Student: The target is an archaeal CheB-CheR fusion protein of the two-component chemotaxis family.

Target sequence: MPQTEARKTLKDAPVMWRRINSIGAILDCNSTYAANLGYSKSEILGKTIFEHVPKEEWQDMNNSLKTWFETGKVTDRKIIFKRQDGSTFPGLLHATSLYDENKNLLGSNTVIFDLTQMTDEKIKEYEQFFKDANNRLDEIKEKEYNELDEESKSEYDGLKDMFKMLSTIDLKKI

Starting minibinder: MKTADEAYEEVAKMSDEELEKLIEKLDKILNNPPDSDISADEYYFLSSLYHQAIKILEERKKQ

The predicted pose of the binder on its target:
């Protein structure tokens, strides 16, 4: 099954991206995610979302999971992350869901902004990225969408909504 | 030590009262983890049981 254009967009994104299963194990991430945390991708895959959060902040990540299970998304959620070198940073999480054909939750695509790196230059880069990503997904033809399996449709729909929202918010105010 | 799959199967068999007690116990641990040597993987496991128990109880209440 070919990857959705939405997922391909995240692999090269200037923002941190990860994909998790329905219980929080990390299945994939982009190079931005790995580099920001100070790990190789192979050191991240198969770990859980709690591995990269300080122990005193695990409650916040657990509450973010609760929101995700209850609503199918996480928006504008601040969580403290821990890098391999032990330093920490506040991250801003946005998460969507993907589902199988029976509507069982399979996992999430999560975008994370490192709030310590929100320079004017970086903000402009993010704004352009999400506008371009949203426009690219708007160009998908109905035939191409209808050929996707149900899991891929659910991922596409969730990411399209997230890219649209992120293309319209004022990143200078986060 | 129980495998994650065995624990999930046991949770699925619990009565509503057992689920409520499990949720209350896990809520206390997850919100105030002891200073002891609980690992990120152990916290993850407890978190997954907690959320599964809540899901099951909520689904039963809709019936």
């Amino acid at each position: 099954m070919p990857q959705t254009e939405a997922r391909k967009t995240l692999k090269d994104a200037p923002v941190m991206w990860r994909r998790i299963n329905s219980i929080g194990a990390i299945l994939d991430c982009n190079s931005t995610y790995a580099a920001n945390l100070g790990y190789s991708k192979s050191e991240i895959l198969g770990k859980t979302i709690f591995e990269h959060v300080p122990k005193e902040e695990w409650q916040d990540m657990n509450n973010s999971l609760k929101t995700w299970f209850e609503t199918g998304k996480v928006t504008d959620r601040k969580i403290i992350f821990k890098r391999q070198d032990g330093s920490t940073f506040p991250g801003l999480l946005h998460a969507t869901s993907l589902y199988d054909e029976n509507k069982n939750l399979l996992g999430s695509n999560t975008v994370i902004f490192d709030l310590t790196q929100m320079t004017d230059e970086k903000i402009k880069e993010y704004e352009q990225f999400f506008k371009d990503a949203n426009n690219r997904l708007d160009e998908i033809k109905e035939k191409e969408y209808n050929e996707l399996d149900e899991e891929s449709k659910s991922e596409y729909d969730g990411l399209k909504d997230m890219f649209k929202m992120l293309s319209t918010i004022d990143l200078k105010k986060i | 030590m129980k495998t994650a799959d065995e624990a999930y199967e046991e949770v699925a068999k619990m009565s509503d009262e057992e689920l409520e007690k499990l949720i209350e116990k896990l809520d206390k641990i997850l919100n105030n983890p002891p200073d002891s040597d609980i690992s990120a993987d152990e916290y993850y496991f407890l978190s997954s049981l907690y959320h599964q128990a809540i899901k099951i109880l909520e689904e039963r209440k809709k019936q």

Tutor: All structures and binding outcomes here are computed predictions, not measurements.

Student: The first mutant is A40G/D41V, in the binder's helix 3. A40 rests against target F50 and W58, and D41 lies near the like charge of target E51. What happens?

Tutor: It is predicted to bind far worse, so the starting design remains the current lead. No reliable bound arrangement emerges. Glycine may give up packing and loosen the helix, outweighing any relief from charge repulsion, but the two changes can't be separated.

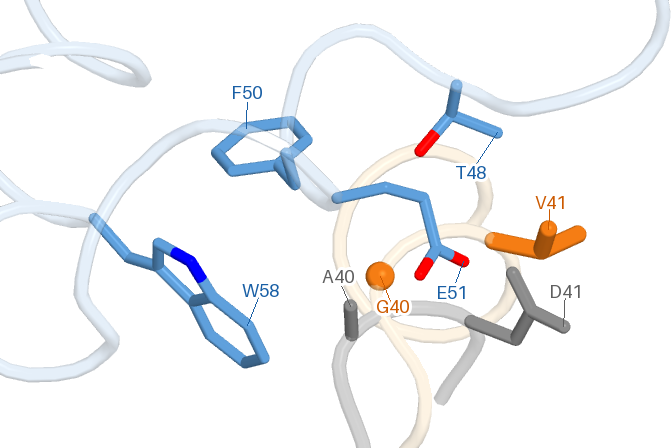
A40G/D41V is shown with old side chains in gray, new ones in orange, and target T48, F50, E51 and W58 in blue. Dashes in these pictures mark polar contacts in a single prediction; the text counts only contacts that most of the models share.

Student: What about Y44N/H51F, also in helix 3? Y44 hydrogen-bonds to the backbone of target I23 and touches I23, G24, T48 and F50. H51 hydrogen-bonds to target N62 and touches L65, K66 and F69.

Tutor: That is a predicted gain, and it becomes the current lead. N44 keeps the backbone bond, adds one to target T48, and still meets F50. F51 lies against target N62, L65 and K66, while binder S47 loses its contact with F50. A compact amide may suit the first site and a nonpolar ring the second, though either change could carry the gain.

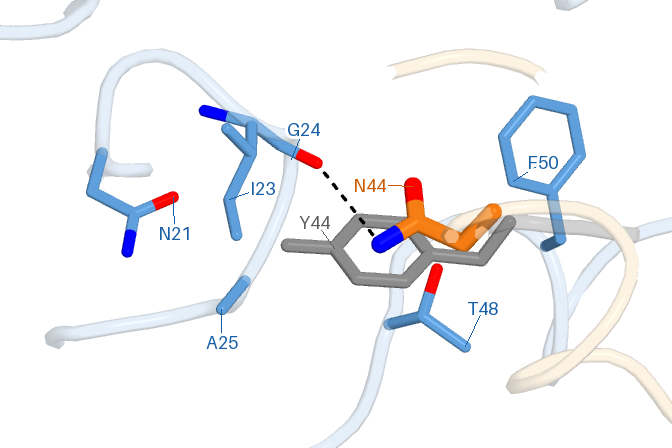
Y44N is shown with target I23, G24, T48 and F50.

Student: N44Y/F51I replaces that hydrogen-bonding amide and the ring beside target N62, L65 and K66. How does it fare?

Tutor: The predicted loss is large. Y44 regains its broad packing but makes neither hydrogen bond, and I51 touches target L65 and F69. Losing the bonds, the ring or both probably explains it.

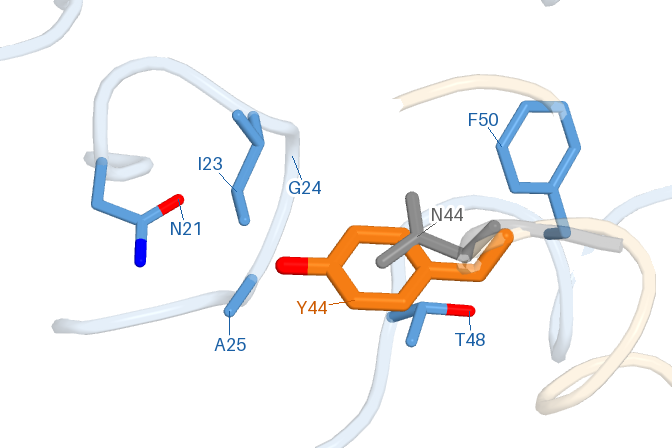
N44Y appears beside target I23, G24, T48 and F50.

Student: And L30F/A40S/N44D/F51S? L30, in helix 2, grazes target Q59 and N62, and A40 meets target F50, E51 and W58. N44 and F51 have the same partners as before.

Tutor: This mutant is predicted to bind far worse and can't be placed with confidence. Plausibly, aspartate can't donate a hydrogen bond as asparagine does, and the serines give up nonpolar packing.

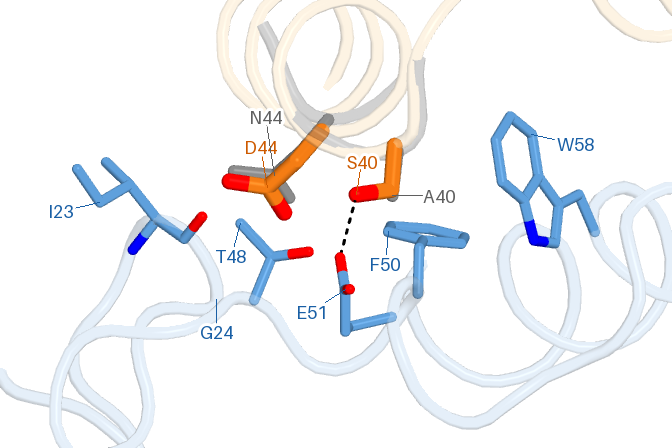
N44D and A40S are drawn with target I23, T48, F50, E51 and W58.

Student: In I38V/A40E/N44F/S47T, loop residue I38 starts out brushing target K55 and W58. A40 sits by target E51, N44 bonds to I23 and T48, and S47 hydrogen-bonds to N62. What is the result?

Tutor: A large predicted loss. V38 makes a backbone hydrogen bond to target K55, F44 spreads over I23, G24, A25, T48 and F50, and binder D27 gains a salt bridge to K66. But E40 puts a negative charge beside target E51, T47 touches F50 without bonding to N62, and N44's bonds vanish. Those costs seem to outweigh the new contacts.

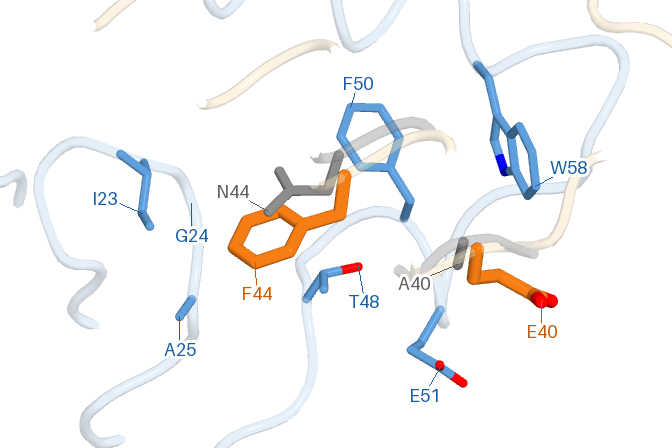
N44F and A40E are shown among target I23, T48, F50, E51 and W58.

Student: How about D41E/Y43N/F51E/K55W, all in helix 3? D41 skims target T48, Y43 rests on F50, W58 and N62, and F51 meets N62, L65 and K66. The binder's own K55 just reaches target F69.

Tutor: It is predicted to bind much worse, with no dependable structure for the complex. Replacing two aromatic rings with polar groups probably leaves the target's hydrophobic side chains poorly covered.

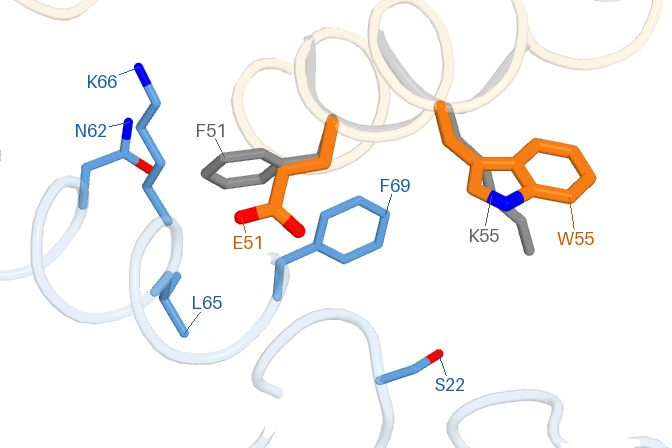
F51E and K55W, laid onto the earlier design's pose, appear with target N62, L65, K66 and F69.

Student: L30M/D37F/Y43D/F51Y alters those same two rings, along with L30, lightly touching target Q59 and N62, and loop residue D37, lightly touching target K55. What follows?

Tutor: Another large predicted loss, and the binder's placement is uncertain. Aspartate at 43 likely suits target F50 and W58 poorly. With that in the mix, F51Y can't be judged on its own.

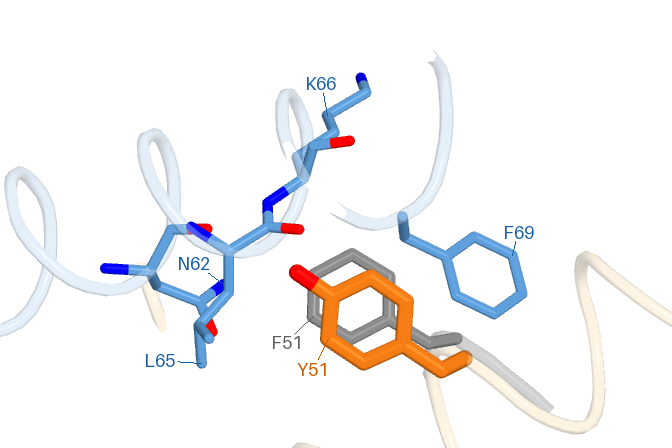
F51Y, overlaid on the earlier design's pose, is shown with target N62, L65, K66 and F69.

Student: What does A4I/I38M do? A4, in helix 1, has no steady target contact, and I38 brushes target K55 and W58.

Tutor: It is predicted to bind better, and both changes join the current lead. I4 just reaches target I23, M38 still only brushes K55 and W58, and binder P34 gains a backbone hydrogen bond to target K55. The loop may settle more favorably, but such small shifts don't clearly explain the gain.

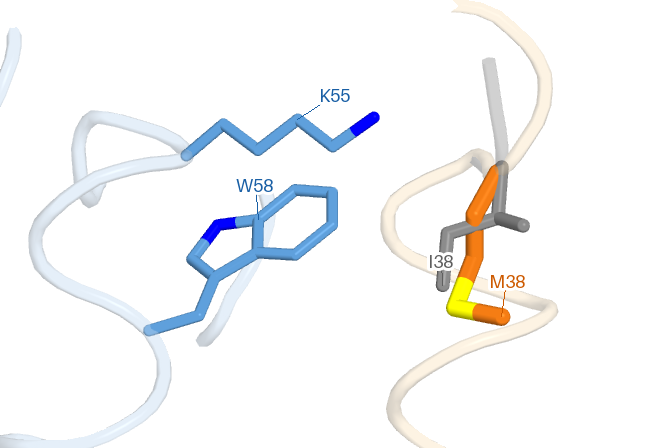
I38M is drawn beside target K55 and W58.

Student: And N31L/S36Y? N31, in helix 2, lies against target Q59 and hydrogen-bonds to it. S36, in the loop, grazes target K55.

Tutor: This one is predicted to bind worse. L31 hardly meets Q59, Y36 still only grazes target K55, and binder P34 loses its backbone bond. Leucine's side chain can't hydrogen-bond, which may account for part of the loss.

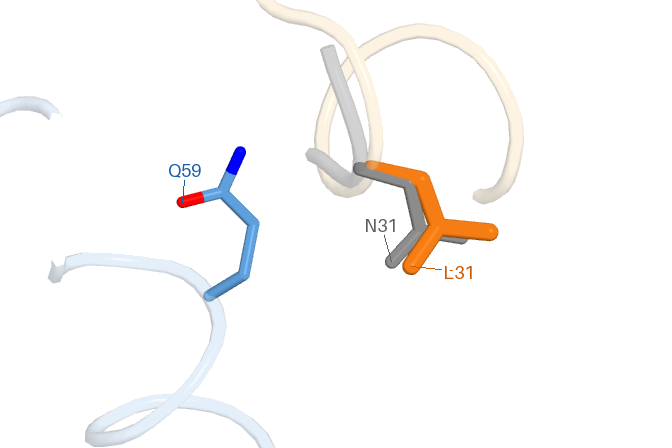
N31L is shown with target Q59.

Student: In D41S/S48A, the old aspartate skims target T48, and the old serine, in helix 3, rests against target I23. Does that matter?

Tutor: Predicted binding is about the same, so the current lead stays. S41 and A48 keep those contacts, suggesting that neither the charge at 41 nor the hydroxyl at 48 contributes much.

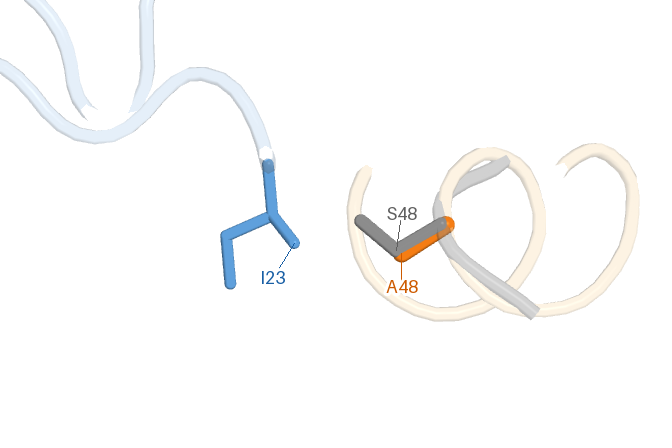
S48A appears next to target I23.

Student: What about S47Y/S48W, where S47 bonds to target N62 and S48 touches target I23?

Tutor: That brings a large predicted loss. Y47 reaches target L65 but loses the N62 bond, while W48 stays against I23. Binder F51 also loses contact with N62. Although new contacts form with target K66, the bulky rings probably disturb how helix 3 sits.

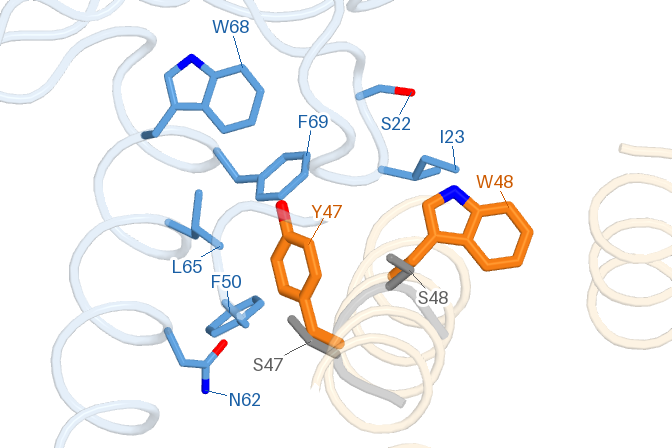
S47Y/S48W is shown with target I23, F50, N62 and L65.

Student: Next is M1E/Y8F/N32S/D41S. M1 and N32, in loops, have no steady target contact. Y8, in helix 1, grazes target I23, and D41 skims target T48. How does it compare?

Tutor: It gives a predicted gain and becomes the current lead. F8 now sits firmly against I23, E1 and S32 make no steady contact, and S41 still skims T48. Binder P34 settles against target K55 and W58, losing its backbone bond to K55 as S36 gains one. Dropping the tyrosine hydroxyl may suit nonpolar I23, but no single change can take the credit.

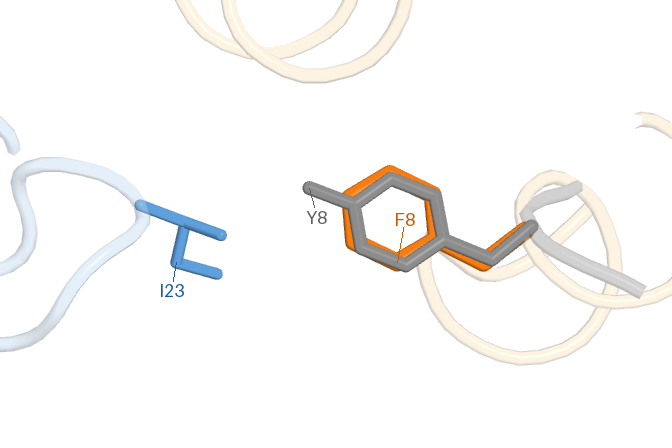
Y8F is drawn with target I23.

Student: And L30K/S48D? L30 lightly touches target Q59 and N62, and S48 lies against target I23.

Tutor: It is predicted to bind far worse. K30 meets N62, D48 remains against I23, and binder N31 loses its packing with Q59. Partly burying a carboxylate beside isoleucine is likely costly, and the lysine may disturb its neighbor N31.

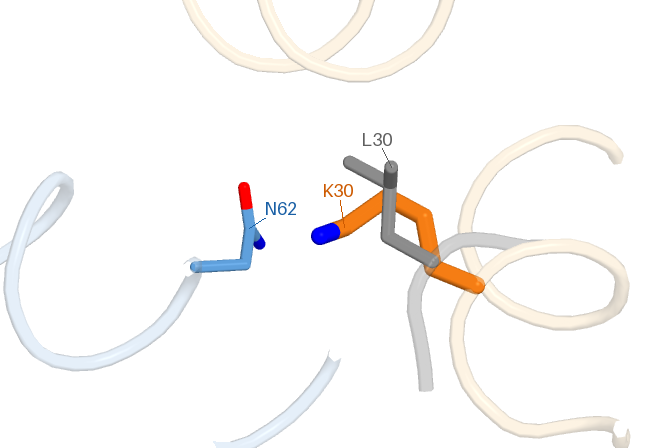
L30K appears beside target N62.

Student: What happens with A40V/Y43K? Both old residues touch target F50 and W58, with A40 also meeting E51 and Y43 meeting N62.

Tutor: The predicted loss is large, and no trustworthy complex emerges. Valine may crowd alanine's spot, while lysine lacks tyrosine's flat packing surface.

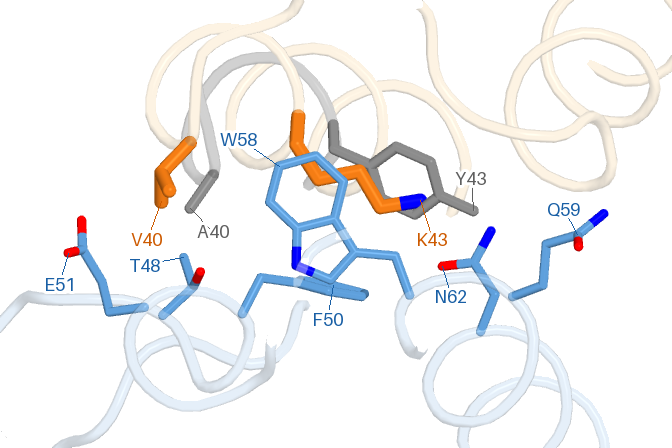
A40V/Y43K is shown with target F50, E51, W58 and N62.

Student: And A40Y/Y43K, replacing the same pair against target F50 and W58?

Tutor: It too is predicted to bind far worse, with no settled placement. A ring at 40 apparently can't stand in for the one at 43. Since both mutants contain Y43K, neither isolates the effect of size at 40.

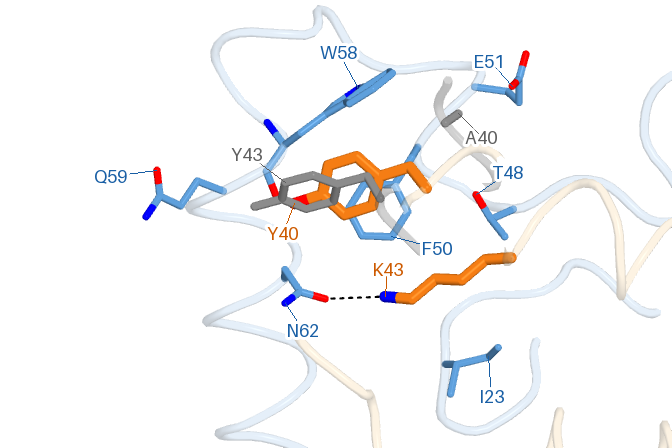
A40Y/Y43K is drawn among target F50, E51, W58 and N62.

Student: What of M38S/A40D/S47N/S48E? In the current lead, M38 rests on target W58 and makes a backbone hydrogen bond to target K55. A40 meets target F50, E51 and W58, S47 bonds to N62, and S48 touches I23.

Tutor: A large predicted loss, without a reliable bound structure. Likely causes include negative charges beside target E51 and I23, and less coverage of W58.

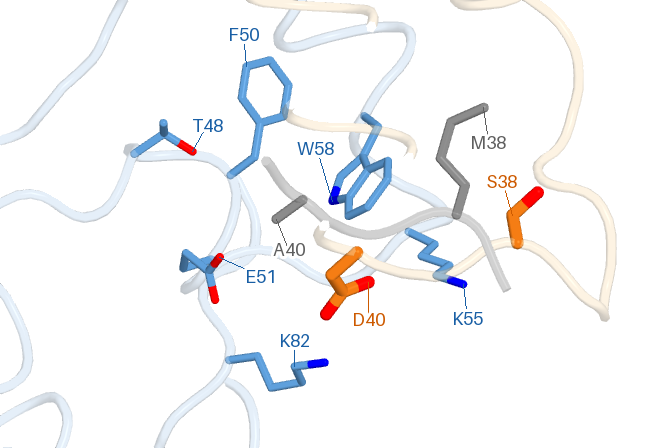
A40D and M38S appear with target F50, E51, K55 and W58.

Student: Which design comes out best overall?

Tutor: The one carrying M1E/A4I/Y8F/N32S/I38M/D41S/Y44N/H51F. It is predicted to bind far better than the start, and its interface is modelled with confidence.

Final sequence: EKTIDEAFEEVAKMSDEELEKLIEKLDKILNSPPDSDMSASEYNFLSSLYFQAIKILEERKKQ

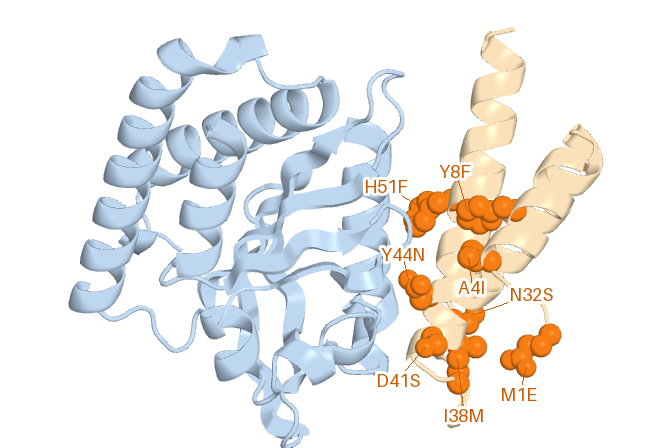
The final complex is shown with the target in pale blue, the binder in pale orange, and side chains that differ from the start as orange spheres.

Student: So what does this target want from a binder?

Tutor: The predictions favor an interface carried by helix 3, though changes came in groups, so each preference is an inference. They favor small A40 and aromatic Y43 against target F50 and W58, an amide at 44 bonding to target I23 and T48, and serine at 47 bonding to target N62. Position 48 suits a small, uncharged residue, and 51 a nonpolar ring against target L65, K66 and F69.

Around that helix, they favor F8 against target I23, N31 bonding to target Q59, and a loop that offers backbone hydrogen bonds to target K55 while P34 and M38 cover W58. They disfavor acidic side chains at 40 and 48, bulky rings at 47 and 48 together, and giving up the rings at 43 and 51 or the hydrogen bonds at 31, 44 and 47.